A nanobody against a DUF4440 domain-containing protein

The starting design is a nanobody directed at a DUF4440 domain-containing protein from Bacillales. Every structure and binding effect described here is computed, not measured.

Target sequence: MIEYEKIHLDAGNRRDKEKVLEILHPDFYEFGQSGTIITRQDLEQTELSPDNFSIRNYQVHRLSADSKLCTYQLENTSTNNLSNRSSLWVLHQNQWKLLFHQGTRAEQPADMP

Starting design: QVQLVESGGGLVQAGDSLRVSCAGSGFTFGYWPLGWFRQAPGKEREFVASINDDGYKFYADSVRGRFTISRDNAESMMYLQMNSLKPEDTAVYYCAAVLFTGGRLRRPEAYDYWGQGTQVTVSS

Structure prediction before any mutation:
């Protein structure tokens, strides 16, 4: 599963997002670490910055033959952000697709409201 | 205190390029989504572009391919590069930041702090 996770985090794929869109489930959505909601439609109409990411402590929890929950820590070395991530992967038409992604800020910024 | 200050507006001819800037203070750039909105006289404020904390860049259909949002977190600056300007791009341009509300970044209700705006005028 980590190889699939790297597809949407790879700087090259973020510059040319066709491979990112290919791994997304039709009903994909994301809760971002800053409280934003991002849908597949939003990503079809967006550009992705080619930030550098580092995955740590990647764990795979098999829920069924066709669903897996993946959890990890993510460092954005371009911004120094640390976050805890969850990804729900499902088999869709015999391909693993990312159905849902959530980030949670692992460190509170000094400018918290 | 959080402050956002736009600059770089002016009068240009159709087809020209212009870059507007947003200086931020009182918060950590790069941790929070930022956006550009615009408002023409007699119209509602409309979404132009935004950039979130995972590097996702969003654009209104009317500006896609002509405008580029970017930021420099070390300098606490956000930019909007506007190419191939048209008279319908004439508006006051506002920068905005999400610190606690959130939601859909195309909606002004997601943004908690706003600058005072900079005027961009595109003559035919």
């Amino acid at each position: 599963m980590i190889e699939y996770e790297k597809i949407h985090l790879d700087a090259g794929n973020r510059r040319d997002k066709e491979k990112v869109l290919e791994i997304l489930h039709p009903d994909f959505y994301e809760f971002g670490q800053s409280g934003t909601i991002i849908t597949r439609q939003d990503l079809e109409q967006t550009e992705l910055s080619p930030d550098n990411f580092s995955i740590r402590n990647y764990q795979v929890h098999r829920l069924s033959a066709d669903s897996k929950l993946c959890t990890y820590q993510l460092e954005n070395t371009s911004t120094n952000n640390l976050s805890n991530r969850s990804s729900l992967w499902v088999l869709h038409q015999n391909q693993w697709k990312l159905l849902f992604h959530q980030g949670t800020r692992a460190e509170q910024p000094a400018d918290m409201p | 205190q959080v402050q956002l200050v736009e600059s770089g507006g002016g009068l240009v001819q159709a087809g020209d390029s212009l870059r507007v800037s947003c200086a931020g203070s009182g918060f950590t750039f790069g941790y929070w989504p930022l956006g550009w909105f615009r408002q023409a006289p007699g119209k509602e404020r409309e979404f132009v572009a935004s950039i979130n904390d995972d590097g996702y860049k969003f654009y209104a259909d009317s500006v896609r391919g002509r405008f580029t949002i970017s930021r420099d977190n070390a300098e606490s600056m956000m930019y909007l590069q506007m190419n191939s300007l048209k008279p319908e791009d004439t508006a006051v341009y506002y920068c905005a930041a999400v610190l606690f509300t959130g939601g859909r970044l195309r909606r002004p209700e997601a943004y908690d702090y706003w600058g005072q705006g900079t005027q961009v005028t595109v003559s035919s």

Numbering is sequential along each chain and follows no antibody scheme. In the binder's CDR1, Tyr31, Trp32 and Pro33 cover a patch that includes target Ser34, Thr36, Arg105 and Pro109. In CDR2, Asp53 hydrogen-bonds to target Gln33 and Ser34, Asp54 pairs with target Arg85, and Tyr56 lies against target Glu30, Ile38, Leu43 and Leu48. In CDR3, Gly103 bonds to the backbone of a target strand, while Arg104 reaches Asp42 on a target helix.

Round 1. W32Y+P33Q+T101S replaces Trp32, which rests on target Ser34 and Pro109, Pro33, which rests on target Ser34 and Thr36, and Thr101, which has no regular partner. The combination is likely a setback for predicted binding. No reliable placement emerges, and the loss cannot be assigned to any one substitution. The starting design remains the current lead.

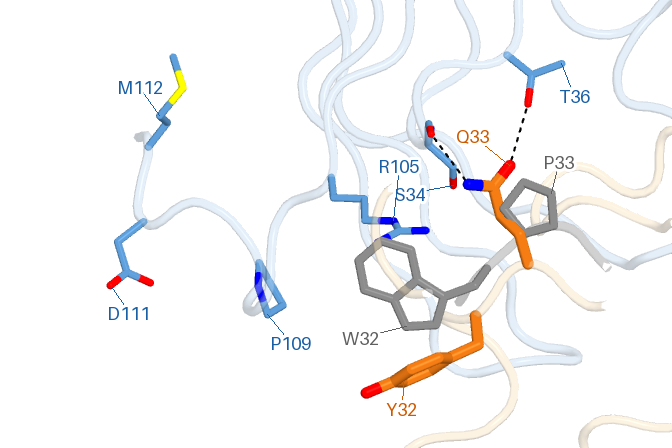
P33Q and W32Y near target Ser34, Thr36 and Pro109, with old side chains gray, new ones orange and target residues blue. Dashes in these pictures mark polar contacts in a single prediction; the text follows the consensus of the predictions, so the two can differ.

Round 2. R104G removes a side chain that lies against target Ile37 and forms a salt bridge with target Asp42. Against the current lead, predicted binding is weaker. The variant's position is uncertain, but glycine can supply neither packing nor charge, which probably accounts for the loss.

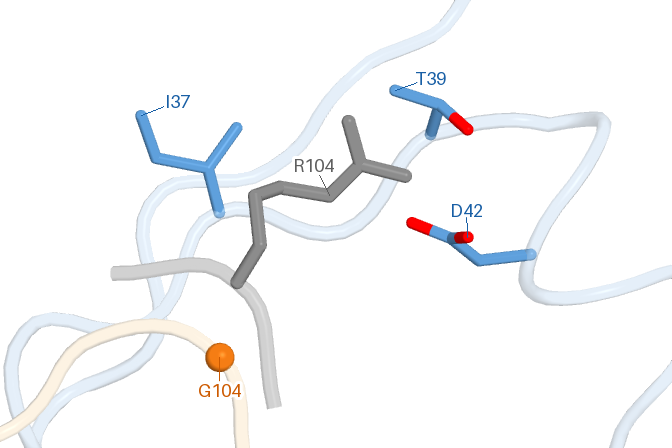
R104G beside target Ile37, Thr39 and Asp42.

Round 3. Y31H+F58Y+R106Y alters Tyr31, against target Asn81, Arg105 and Pro109; Phe58, against target Ile38, Asp42 and Thr46; and Arg106, which grazes target Asp42 and Gln45. Modelled binding resembles that of the current lead, which stays. His31 gains a hydrogen bond to the target Asn80 backbone, Tyr58 retains only target Thr46, and Tyr106 finds no partner. The new bond may offset the lost packing.

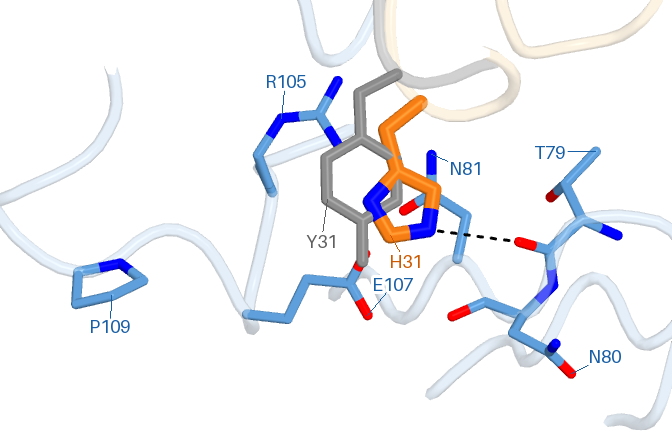
Y31H among target Asn80, Asn81, Arg105 and Pro109.

Round 4. Y31R+D54E+F100I changes the same Tyr31, the unengaged Phe100, and Asp54, which bonds to target Arg14, Gln33 and Arg85. This is likely an improvement in predicted binding, and it becomes the current lead. Arg31 forms a salt bridge with target Glu107, despite lying near the like charge of target Arg105. Glu54 keeps the bridge to target Arg85, Ile100 makes no lasting contact, and binder Gly55 releases target Ser49. The added charge pair may help, though no substitution is isolated.

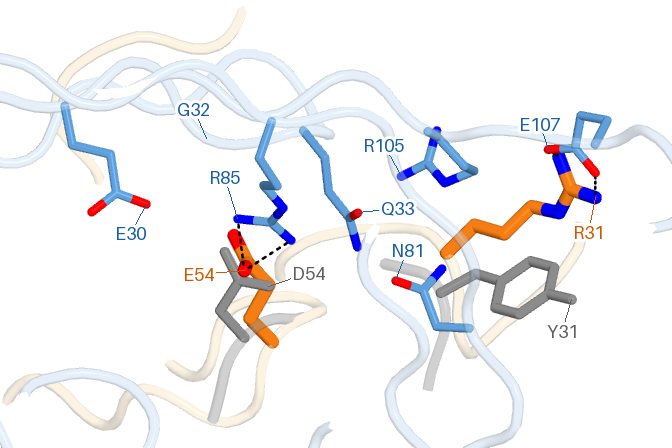
D54E and Y31R with target Gln33, Arg85, Arg105 and Glu107.

Round 5. E54F+Y56R+L105F replaces Glu54, paired with target Arg85; Tyr56, on target Ile38, Leu43, Thr46 and Leu48; and Leu105, on target Thr36. Predicted binding is far weaker than the current lead's. No dependable complex is found. Removing a salt bridge and bringing a charge onto a hydrophobic patch are both plausible causes.

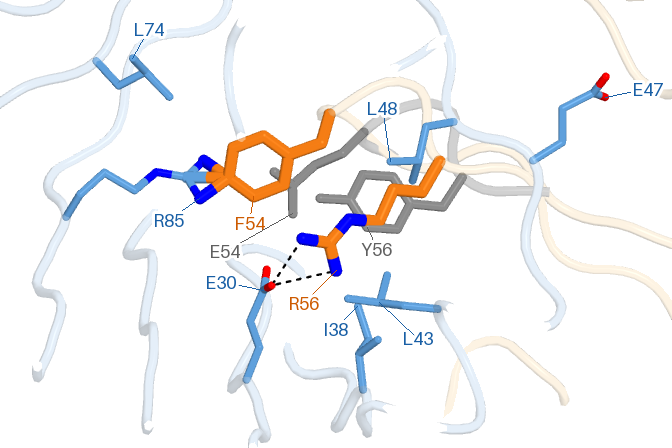
Y56R and E54F with target Ile38, Leu43, Leu48 and Arg85.

Round 6. G103E adds a side chain where the binder's backbone hydrogen-bonds to that of target Gly35 and Ile37. Computed binding trails that of the current lead. The new contacts are unresolved, but glutamate may obstruct the close approach that backbone pairing requires.

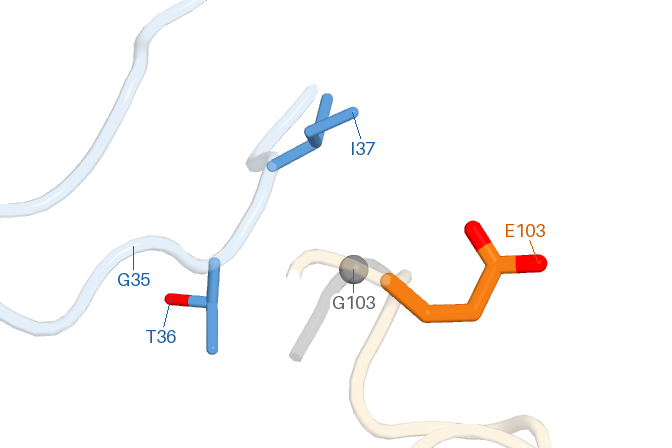
G103E alongside target Gly35, Thr36 and Ile37.

Round 7. D53Y+Y56L+F58Y changes Asp53, bonded to target Gln33, Ser34 and Arg105; Tyr56, on the hydrophobic patch; and Phe58, on target Ile38 and Thr46. The set is likely a large setback for predicted binding. The nanobody cannot be placed with confidence. Tyrosine may be too bulky for the polar site at position 53, and leucine may cover the patch less well than a ring.

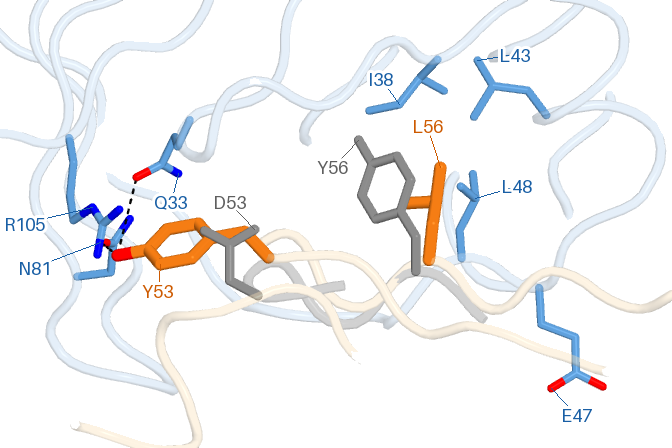
Y56L and D53Y with target Gln33, Ile38, Leu43 and Arg105.

Round 8. G103K puts a positive side chain on the glycine paired with target Gly35 and Ile37. Relative to the current lead, expected binding is far weaker. Again no trustworthy arrangement appears. Since both charges fare poorly, the likelier problem is added bulk or the loss of glycine's backbone freedom.

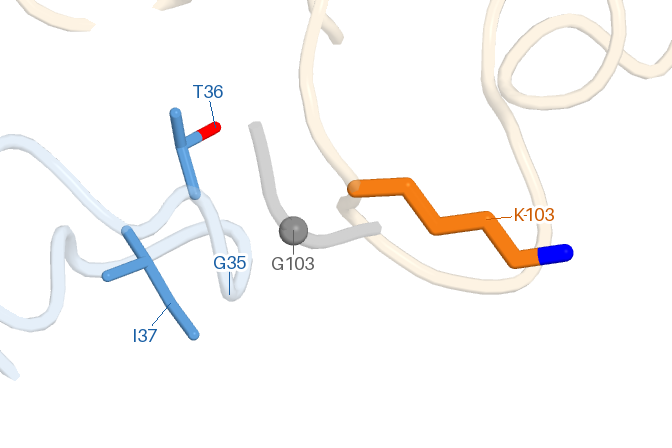
G103K alongside target Gly35, Thr36 and Ile37.

Round 9. G30S+L99R+T101S alters binder residues that have no consistent contact with the target. Predicted binding surpasses that of the current lead, and all three are carried forward. Ser101 pairs backbones with target Ser34 and touches target Gly35, while Ser30 and Arg99 remain unengaged. Binder Asn52 gains a hydrogen bond to target Thr36, and binder Phe58 leaves target Ile38 and Thr46. Fuller pairing along the strand may explain the gain, but credit belongs to the set.

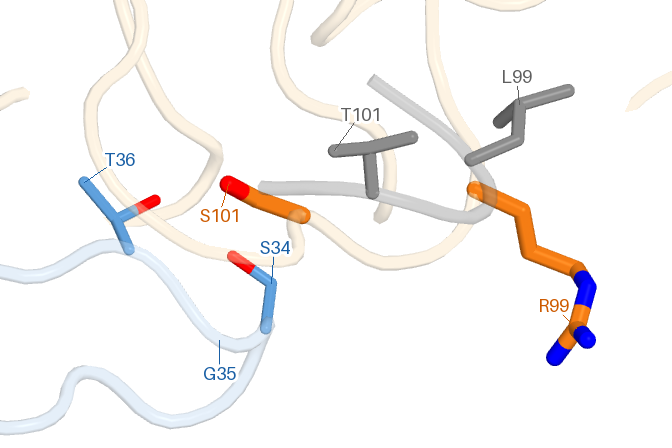
T101S and L99R with target Ser34, Gly35 and Thr36.

Round 10. A110D changes a CDR3 alanine with no regular target partner. It is likely an improvement in modelled binding and joins the current lead. Asp110 has no partner either, and binder Ser101 loses its packing against target Gly35. The contacts do not explain this result.

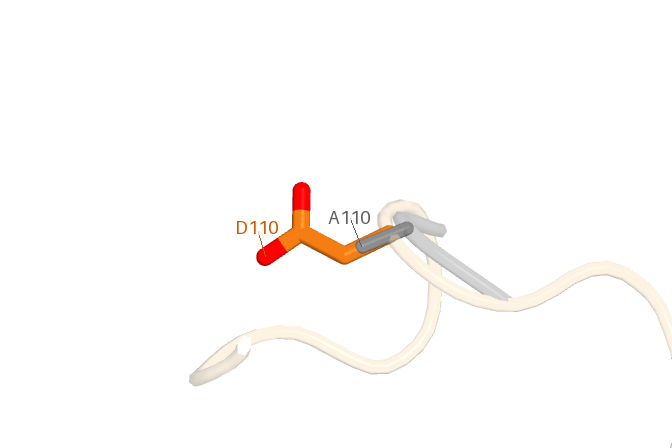
A110D, with no target residue close enough to draw.

Round 11. D53N+Y56H+K57I replaces Asp53 and Lys57, salt-bridged to target Arg105 and Glu47 respectively, and Tyr56, which covers the hydrophobic patch and hydrogen-bonds to target Glu30. Against the current lead, computed binding is far weaker. No convincing binding mode remains. Neutralizing the charge pairs and shrinking the ring could each contribute.

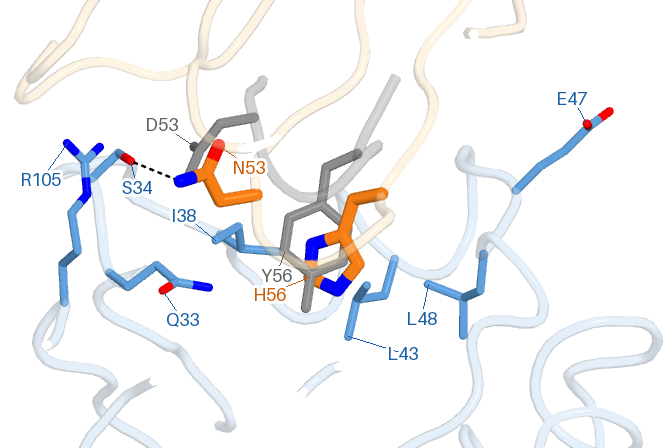
Y56H and D53N with target Gln33, Ser34, Ile38, Leu48 and Arg105.

Round 12. W32Y+P33Q+Y111F changes Pro33, which rests on target Ser34, along with Trp32 and Tyr111, neither now in steady contact. Predicted binding surpasses that of the current lead, which this variant replaces. Binder Gln33 hydrogen-bonds to target Thr36 and the target Ser34 backbone, as proline's side chain cannot; Tyr32 and Phe111 stay unengaged. Binder Ser30 and Ser101 gain backbone bonds to target Arg105 and Thr36 respectively, while binder Asn52 loses its bond to that threonine. W32Y+P33Q also featured in the round 1 setback, so its value appears to depend on the surrounding sequence.

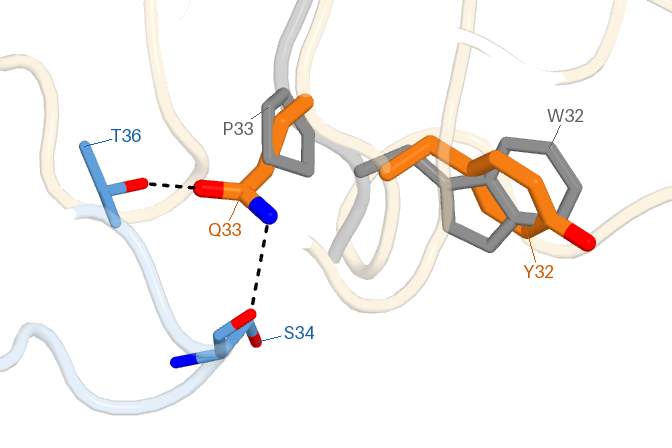
P33Q and W32Y with target Ser34 and Thr36.

Round 13. G102S+R104E+R106W alters Gly102, which brushes target Gly35 and Ile37, and the arginines now salt-bridged to target Asp42. It is likely a major setback for predicted binding. The geometry is uncertain, but removing these positive charges and setting an acid near that aspartate probably turns attraction into repulsion.

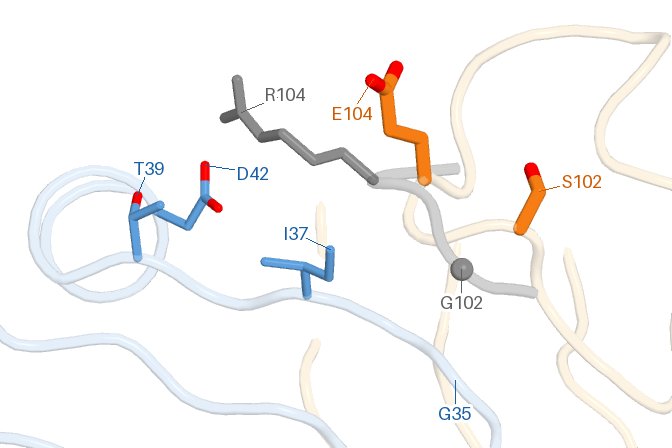
R104E and G102S with target Gly35, Ile37 and Asp42.

Round 14. E54D+Y56F+R104E shortens the acid paired with target Arg85, removes the hydroxyl bonded to target Glu30, and reverses a charge facing target Asp42. Expected binding is far weaker than the current lead's. No clear placement results. R104E is a reasonable suspect given rounds 2 and 13, though the other substitutions may share the blame.

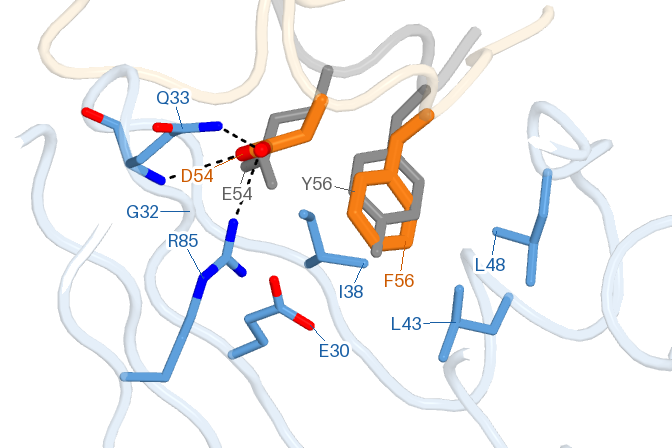
Y56F and E54D with target Glu30, Gln33, Ile38 and Arg85.

Round 15. N52Y enlarges a residue that only skims target Thr36 and Ile38. Modelled binding falls far behind that of the current lead. Tyr52 packs against both, but binder Gln33 loses its hydrogen bonds to target Ser34 and Thr36, and binder Asp53 loses its bond to that serine. The ring seems to displace a polar network, and new contacts from binder Glu54 evidently do not compensate.

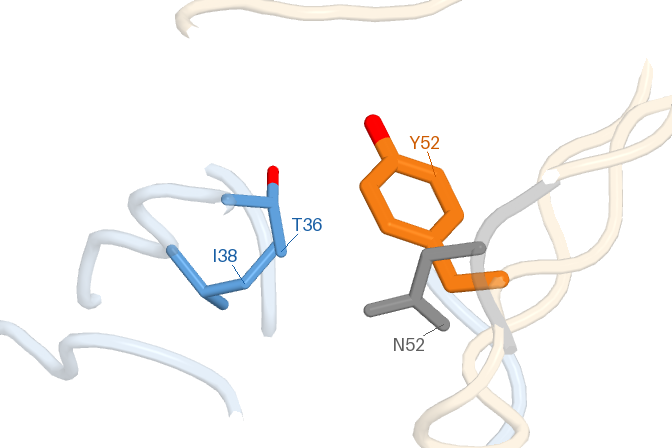
N52Y beside target Thr36 and Ile38.

Round 16. I100G removes a side chain in marginal contact with target Ser34. It is likely a large setback for computed binding. Gly100 touches that serine just as lightly, so the contacts offer no explanation. A bulky residue here may support the shape of CDR3.

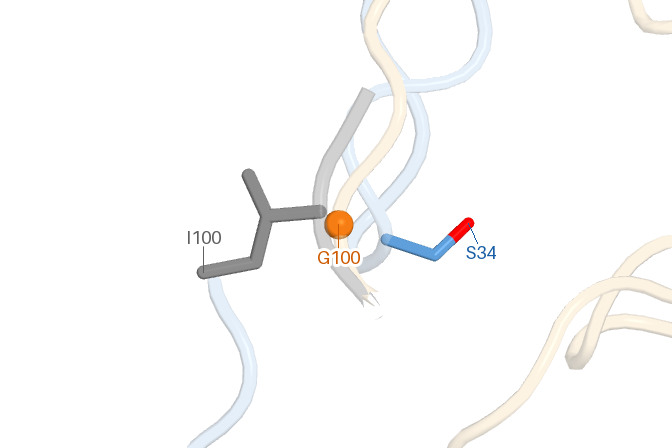
I100G near target Ser34.

The best design is the lead from round 12, predicted to bind far better than the start. It carries G30S+Y31R+W32Y+P33Q+D54E+L99R+F100I+T101S+A110D+Y111F, and its interface is modelled with confidence.

Final design: QVQLVESGGGLVQAGDSLRVSCAGSGFTFSRYQLGWFRQAPGKEREFVASINDEGYKFYADSVRGRFTISRDNAESMMYLQMNSLKPEDTAVYYCAAVRISGGRLRRPEDFDYWGQGTQVTVSS

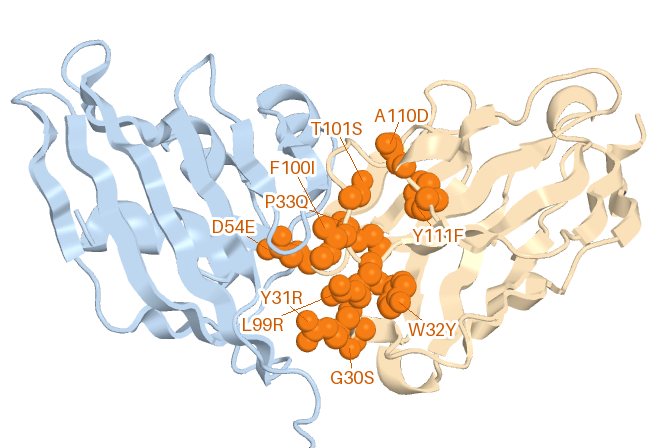
The whole final complex, with the target pale blue, the binder pale orange and side chains that differ from the start as orange spheres.

The predictions favor a binder that hydrogen-bonds along the target from Gln33 to Ile37. On the binder, Ser101 and Gly103 supply backbone pairing, while Gln33 and Asp53 supply polar side chains. Binder Tyr56 suits the neighboring patch, with a ring for target Ile38, Leu43 and Leu48 and a hydroxyl for target Glu30, although it is never varied alone. Complementary charges complete the interface: acids at binder positions 53 and 54 for target Arg105 and Arg85, lysine at 57 for target Glu47, and arginines at 104 and 106 for target Asp42. Of those arginines, 104 has the clearer support.

The predictions disfavor long charged side chains at binder position 103, loss of arginine at 104, a bulky ring at 52 and glycine at 100. Every combination that replaces Tyr56 also fares much worse. Even binder positions with little target contact, such as 100 and 110, can shift predicted binding.